The site on this FlgD Ig-like domain-containing protein from unclassified Elusimicrobiota posed a problem of mixed chemistry. Its strands exposed valine, isoleucine and phenylalanine next to polar threonines, and an adjoining loop carried an arginine. A binder had to cover the nonpolar patches while supplying partners for the polar groups among them.

The target sequence was: MNYIASTLALSALLAAPASAAFKLTEVSPRVFSPREGNTAISRAWFRFSNPEGAEVTIRIFDINGRLVRRNLEYSGADMFWNGRDQGGALVKGGVYIYQIESGDKVLTGTVVVAI

The starting design, a nanobody of 116 residues, was: EVQLVESGGGLVQAGGSLRLSCAASGSIAGALVVGWYRQAPGKQRVVVASIERDGGTFYSNSVKGRFTISRDNAKNTVYLQMNSLKPEDTAVYYCWLLENIGSLYWGQGTQVTVSS

Computed backbone of the complex, before any changes:
């Protein structure tokens, strides 16, 4: 009589890392020239993976911490900043701070406006 | 509050090199960005170079390829290596540190003069 060894298959039911959650993949160009006609260089583009469609808010601040733009707009799956403040006026050249919020995630970094 | 002290400025001939240092009184490792601005006489203060917390760097077009920003987090010091200097690089160079939104600190500045 053969014994049957019961092998408990430890299924890998542990969830994969939350790689399907929001992830910023690129901010480019980091230096952009708002007066150029080509939107590839006249805007800062924010590219991310967002397979669950979570809300994404991107704010722009100047180096003194003053709010410049409350929320950026989509173009397709990406968001962008065209170097204009909330009222549509072109900002001064220099370093600006972006803040990205999505769920519990808050990311910050910088972009540069070349005038 | 963070204090920033620049050093390494001076007079140099065109084509020469200088290395600026910025010593911070506190940790720079957690700051959003640290970097350098410069102000030529009668002109606005303009960005030169910066380095983000994650190591990402930026250079203005006028200095790209000639200047290199770096940092030593253990020494709380930011460096600007300036090579192939031109008279147009003559300015007061300011170190700056953005700890977080609303927490910006400036150094007192160091003069760089490039003679033709």
């Amino acid at each position: 009589m053969n014994y049957i060894a019961s092998t408990l298959a430890l299924s890998a039911l542990l969830a994969a890392p939350a790689s399907a959650a929001f992830k910023l993949t690129e901010v480019s160009p980091r230096v952009f020239s708002p007066r150029e006609g080509n939107t590839a260089i006249s805007r800062a583009w924010f590219r991310f993976s967002n397979p669950e469609g979570a809300e994404v808010t991107i704010r722009i601040f100047d180096i003194n911490g003053r709010l410049v733009r409350r929320n950026l707009e989509y173009s397709g799956a990406d968001m962008f900043w065209n170097g204009r403040d909330q009222g549509g006026a072109l900002v001064k050249g220099g370093v600006y701070i972006y803040q990205i919020e999505s769920g519990d995630k808050v990311l910050t970094g910088t972009v540069v406006v070349a005038i | 509050e963070v204090q920033l002290v620049e050093s390494g400025g001076g007079l140099v001939q065109a084509g020469g090199s200088l290395r600026l240092s910025c010593a911070a009184s506190g940790s720079i490792a957690g700051a959003l960005v640290v970097g350098w601005y410069r102000q030529a006489p009668g002109k606005q203060r303009v960005v030169v170079a910066s380095i983000e917390r994650d190591g990402g760097t930026f250079y203005s077009n006028s200095v790209k390829g000639r200047f290199t920003i770096s940092r030593d987090n253990a020494k709380n010091t930011v460096y600007l290596q300036m090579n192939s200097l031109k008279p147009e690089d003559t300015a007061v160079y300011y170190c700056w540190l953005l700890e977080n939104i609303g927490s910006l600190y400036w150094g007192q500045g160091t003069q760089v003069t490039v003679s033709s």

All structures and effects on binding described here came from computational prediction, and none was measured. Residues are numbered sequentially along each chain, not by an antibody scheme.

In the starting model, the binder's CDR1 rested on target T108 and T110. In CDR2, E52 formed a salt bridge with target R30, and F58 lay on target V31 and V112. Framework residues Y37 and V47 met target V95, while CDR3 covered the region around target F61, I63 and I97. Each mutant was built on, and compared with, the best design up to that point, called the current lead.

The first mutant changed F to W at position 58, where the binder's phenyl ring lay against target V31 and V112. This was predicted to be an affinity-reducing substitution. The mutant could not be placed reliably on the target, so its contacts were unknown, but the larger indole may have been too bulky for the space beside the valines.

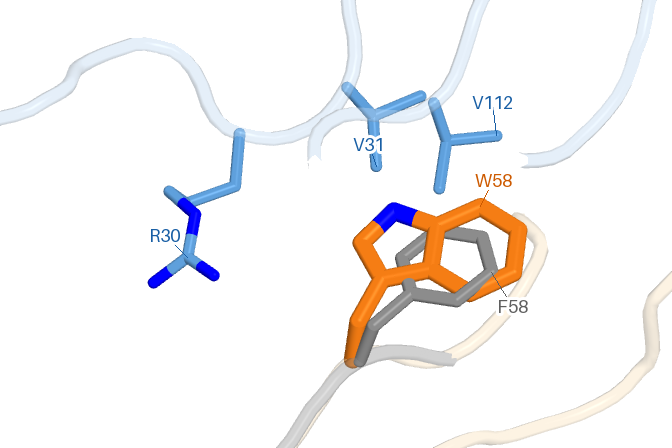
F to W at binder position 58 is overlaid on the earlier pose near target R30, V31 and V112, with the old side chain gray, the new one orange and target residues blue. Here and below, any dashes link polar atoms that lie close in one sampled model; a bond that most other predictions lack is treated as absent in the text.

The next mutant combined V to I at position 33 with I to V at position 101. Binder V33 had touched target T110, and binder I101 had reached target F61, G65, I97 and Q99. The computed call for the pair was worse. No dependable pose emerged. One site gained a carbon and the other lost one, so crowding and lost packing were both plausible, and neither could be singled out.

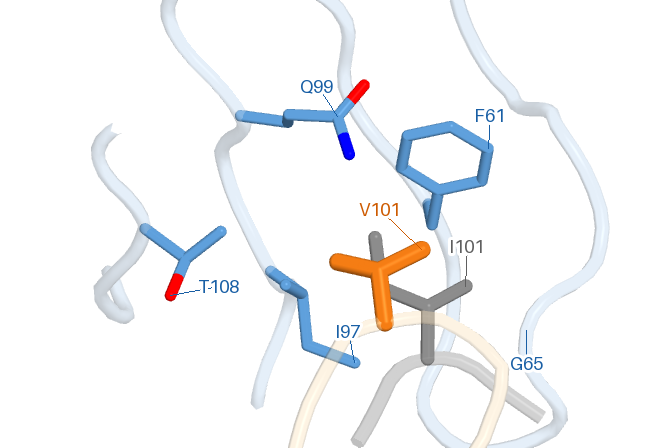
I to V at binder position 101 is shown with target F61, G65, I97, Q99 and T108.

V to L at position 33 was then tried alone, again replacing the binder valine that sat on target T110. Its modelled effect on binding was unfavorable. The arrangement of the complex became uncertain. Leucine is as nonpolar as valine but reaches farther, which suggested that there was little spare room over the threonine.

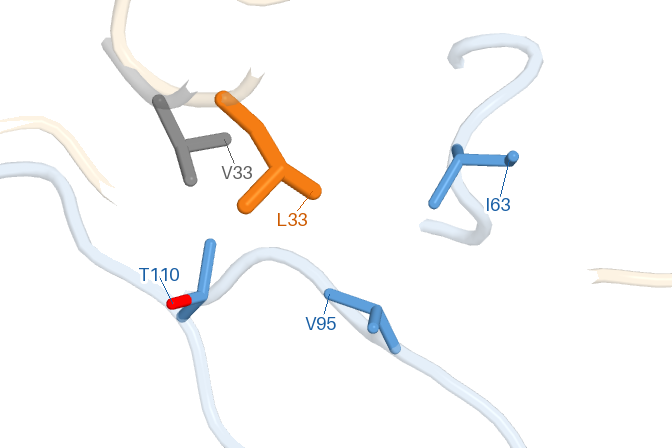
V to L at binder position 33 is shown with target I63, V95 and T110.

G to K at position 102 altered a CDR3 glycine that only grazed target N64 and G65. Predicted binding was weaker than that of the current lead, and the model settled on no clear pose. Glycine permits backbone angles and close approaches that other residues resist, and lysine may have interfered with either.

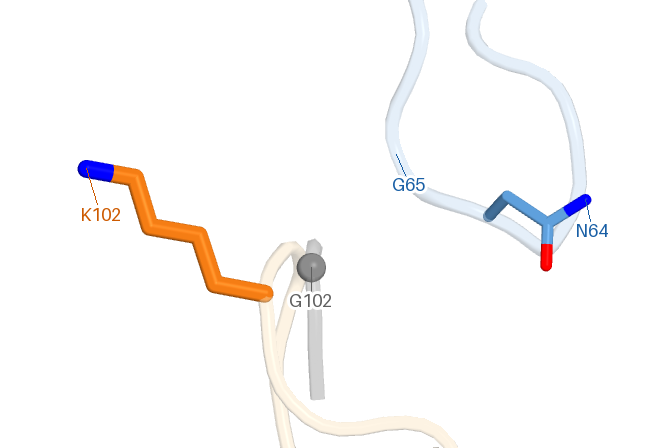
G to K at binder position 102 is overlaid on the earlier pose beside target N64 and G65.

F to M at position 58 replaced the binder ring that rested on target V31 and V112. The model rated this an affinity-enhancing substitution, and the mutant became the current lead. Methionine kept the contact with V112 and, in place of V31, met target R30, T110 and V111. A flexible, unbranched nonpolar chain probably followed this surface more closely than either rigid aromatic side chain could.

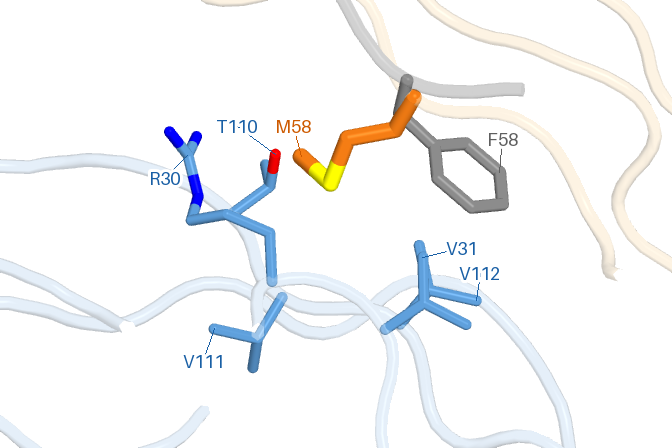
F to M at binder position 58 is shown with target R30, V31, T110, V111 and V112.

With M58 carried forward, M to K at position 58 was paired with W to Y at position 96. The methionine had lain against target R30, T110, V111 and V112, and the tryptophan against target V95. The predicted verdict was much worse, and no trustworthy complex was obtained. Lysine would have brought a positive charge among valines and near R30, while tyrosine offered less nonpolar surface to V95. Either or both could have been responsible.

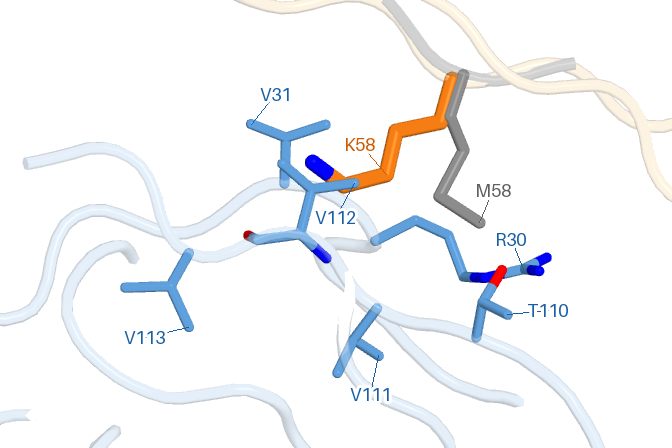
M to K at binder position 58 is overlaid on the earlier pose with target R30, V31, T110, V111, V112 and V113.

L to F at position 104 changed a CDR3 leucine that leaned on target I63. The computed effect on binding was strongly unfavorable. The mutant had no well-defined position on the target. Both side chains are hydrophobic, so the likelier difficulty was the shape of a broad, flat ring against the branched isoleucine.

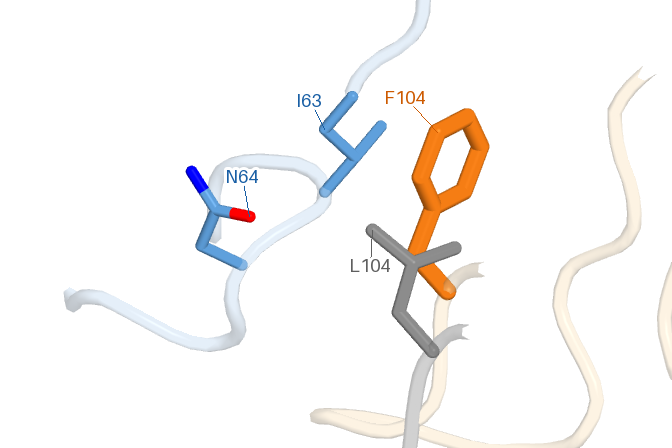
L to F at binder position 104 is shown with target I63 and N64.

I to F at position 101 replaced the CDR3 isoleucine that spanned target F61, G65, I97 and Q99 in the starting model. Binding was expected to be far weaker than for the current lead. The pose was too uncertain to yield contacts. Although a ring could in principle stack on target F61, the result suggested a site closely matched to the shape of isoleucine.

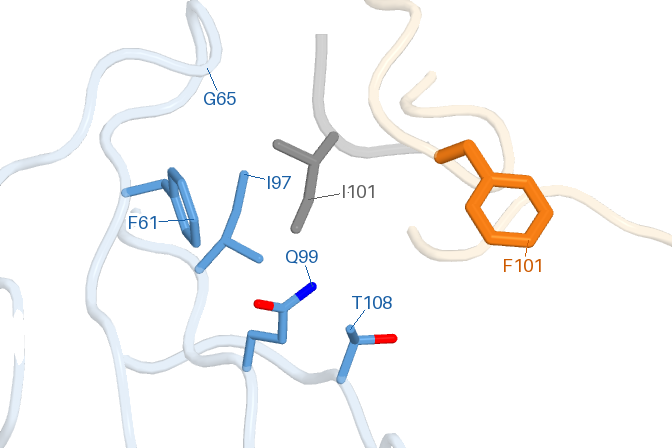
I to F at binder position 101 is overlaid on the earlier pose with target F61, G65, I97, Q99 and T108.

E to T at position 52 replaced the binder glutamate that paired with target R30 and hydrogen-bonded to both the backbone and side chain of target T110. This was modelled as a strongly affinity-reducing substitution, with no reliable docking arrangement. Threonine can form hydrogen bonds, but it is short and uncharged. It could not supply the salt bridge and probably fell short of T110 too.

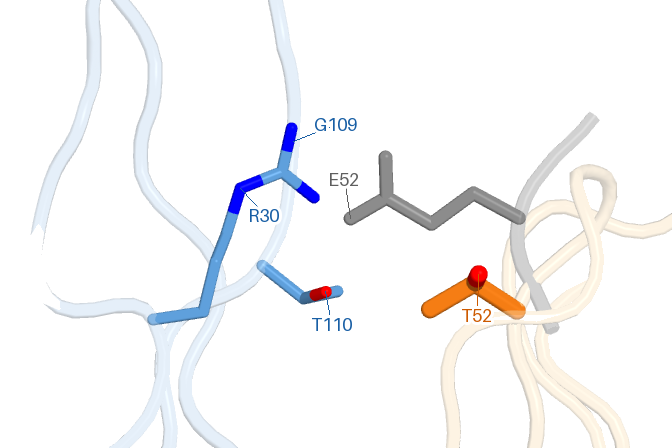
E to T at binder position 52 is shown with target R30, G109 and T110.

Another mutant joined G to A at position 102 with L to Y at position 104. The glycine had skimmed target N64 and G65, and the leucine had contacted target I63. The computed call was far worse, and the complex was left unresolved. The tyrosine echoed the earlier ring at 104 and the alanine added a side chain at 102, but their contributions could not be separated.

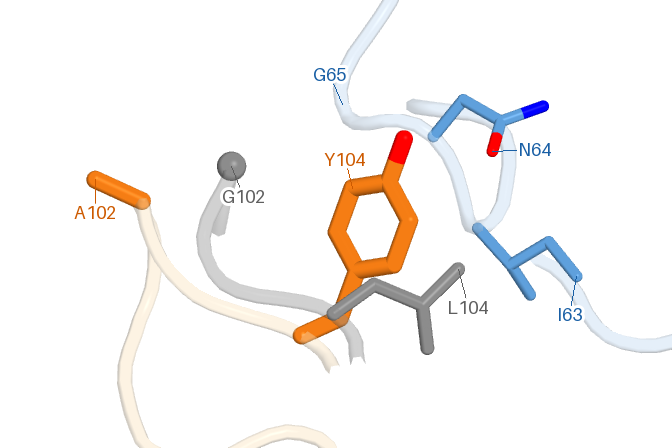
L to Y at binder position 104 and G to A at position 102 are overlaid on the earlier pose near target I63, N64 and G65.

Y to S at position 59 changed a CDR2 tyrosine that made only glancing contact with target V31. The predicted effect on binding was about neutral, and the current lead was kept. Serine brushed V31 in the same marginal way. The ring apparently contributed little to the interface, even though it lay next in sequence to the sensitive position 58.

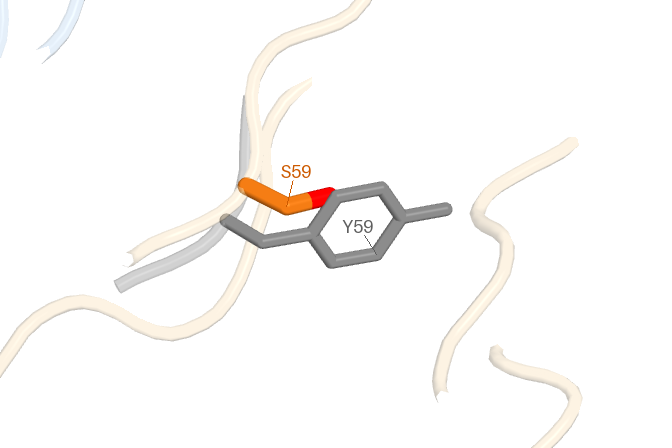
Y to S at binder position 59 is shown, with no target residue near enough to be drawn.

G to Q at position 102 returned to the binder glycine at the edge of target N64 and G65. Modelled binding fell far below that of the current lead, and no convincing pose was found. Glutamine is neutral, so charge alone was unlikely to explain the earlier lysine result. A need for glycine's small size or backbone freedom fitted all the mutants at this position.

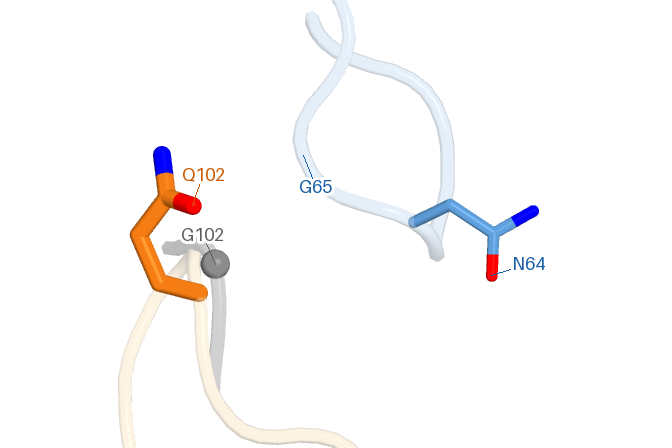
G to Q at binder position 102 is shown with target N64 and G65.

V to M at position 34 was made together with G to R at position 56. Neither binder residue had been in consistent contact with the target. The pair was predicted to enhance affinity, and both substitutions entered the current lead. M34 still made no lasting contact, while R56 lay against target R30, bringing like charges together. Arginines can stack through their flat guanidinium groups, and M34 might have adjusted the binder's internal packing. The contacts did not clearly explain the gain, however, and neither substitution was tested alone.

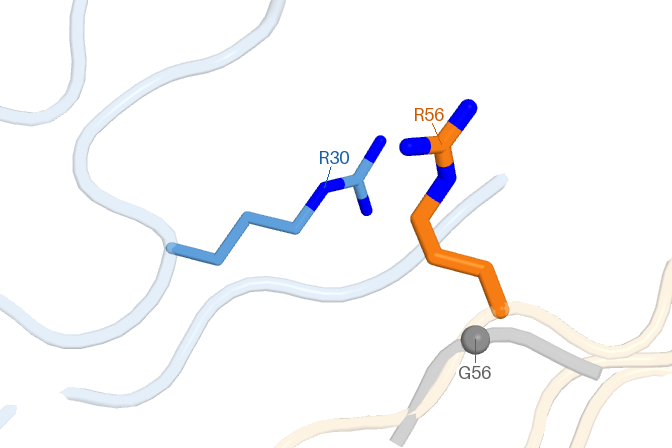
G to R at binder position 56 is shown with target R30.

On that background, I to P at position 101 was combined with G to R at position 102. The isoleucine now rested on target F61 and I97, and the glycine lightly touched target N64 and G65. The model's verdict was much worse. It gave no secure placement of the binder. Proline restricts the backbone and arginine adds bulk and charge, so either might have distorted this stretch of CDR3.

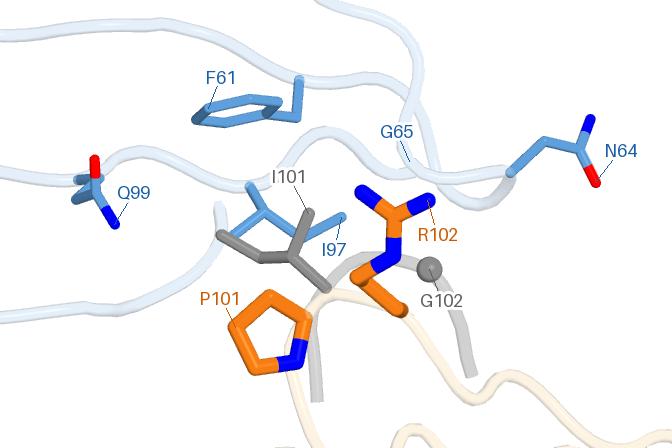
I to P at binder position 101 and G to R at position 102 are overlaid on the earlier pose with target F61, N64, G65, I97 and Q99.

V to A at position 33 shortened the CDR1 side chain that bore on target T110. The computed effect on binding was strongly favorable, and this mutant became the current lead. Alanine made only faint contact with T110, so the gain was not explained by added packing there. Taken with the poorer predictions for leucine and for the mutant containing isoleucine, it suggested that even valine had crowded the site. A methyl group may have let the surrounding interface settle more comfortably.

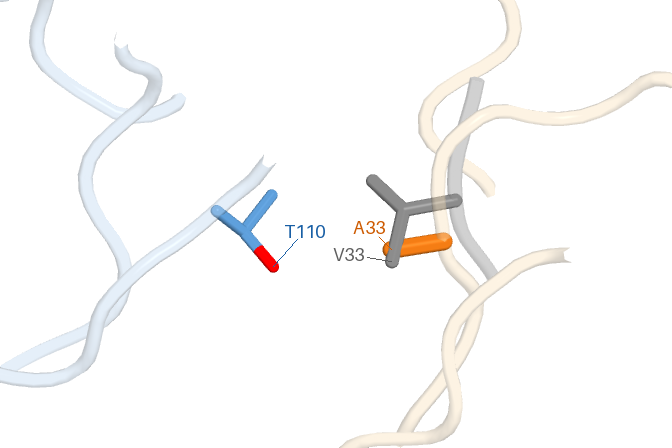
V to A at binder position 33 is shown with target T110.

L to F at position 104 was then tested in the lead containing A33, where the binder leucine touched target I63 and N64. Predicted binding was far weaker than that of the current lead. This time a pose was available, and the phenylalanine kept I63 but lost N64. Binder Y37 and W96 both lost their contact with target I63, and Y37 also lost its hydrogen bond to the backbone of target V95, while binder V47 gained a contact with target V112. The ring seemed to have shifted the binder, disturbing interactions well beyond its own position.

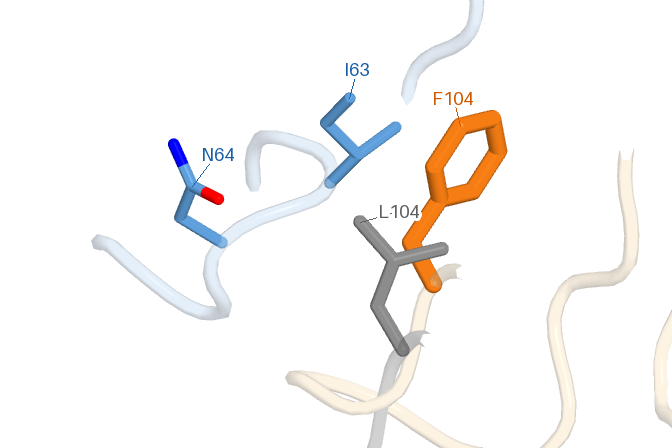
L to F at binder position 104 is shown beside target I63 and N64.

The best design overall carried V to A at position 33, V to M at position 34, G to R at position 56 and F to M at position 58. It was predicted to bind far better than the starting design, and its interface was modelled with confidence.

Its sequence was: EVQLVESGGGLVQAGGSLRLSCAASGSIAGALAMGWYRQAPGKQRVVVASIERDGRTMYSNSVKGRFTISRDNAKNTVYLQMNSLKPEDTAVYYCWLLENIGSLYWGQGTQVTVSS

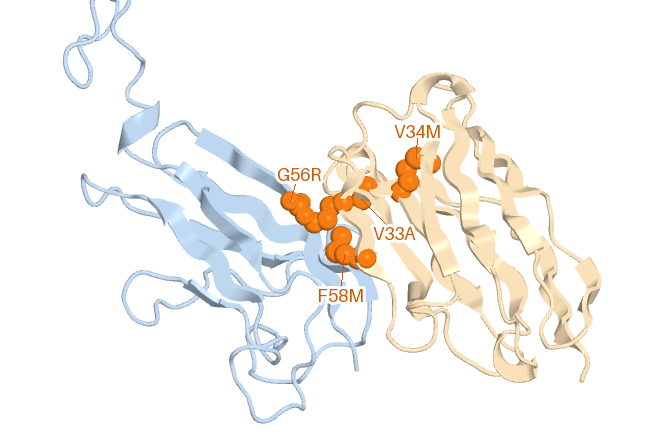
The whole final complex is shown with the target pale blue, the binder pale orange and the side chains that differ from the start as orange spheres.

Around target R30 and T110, the predictions favored a long acidic side chain at binder position 52, where glutamate supplied a salt bridge and hydrogen bonds. They preferred a small alanine at 33 and a flexible, nonpolar methionine at 58, which ended up against target R30, V31 and V112. M34 and R56 were supported only as a pair, and position 59 tolerated serine.

Across the rest of the site, the predictions favored keeping binder I101 on target F61, I97 and Q99, L104 on target I63 and N64, and glycine at 102. Binder Y37 and W96 covered target I63 and V95, with Y37 hydrogen-bonding to the V95 backbone, although neither was varied alone. Binder L32, V47 and L98 added untested contacts with target T108, V95 and I97, respectively. The features to avoid, on these predictions, were aromatic rings at 58, 101 and 104, extra bulk at 33, a side chain at 102, and loss of the carboxylate at 52.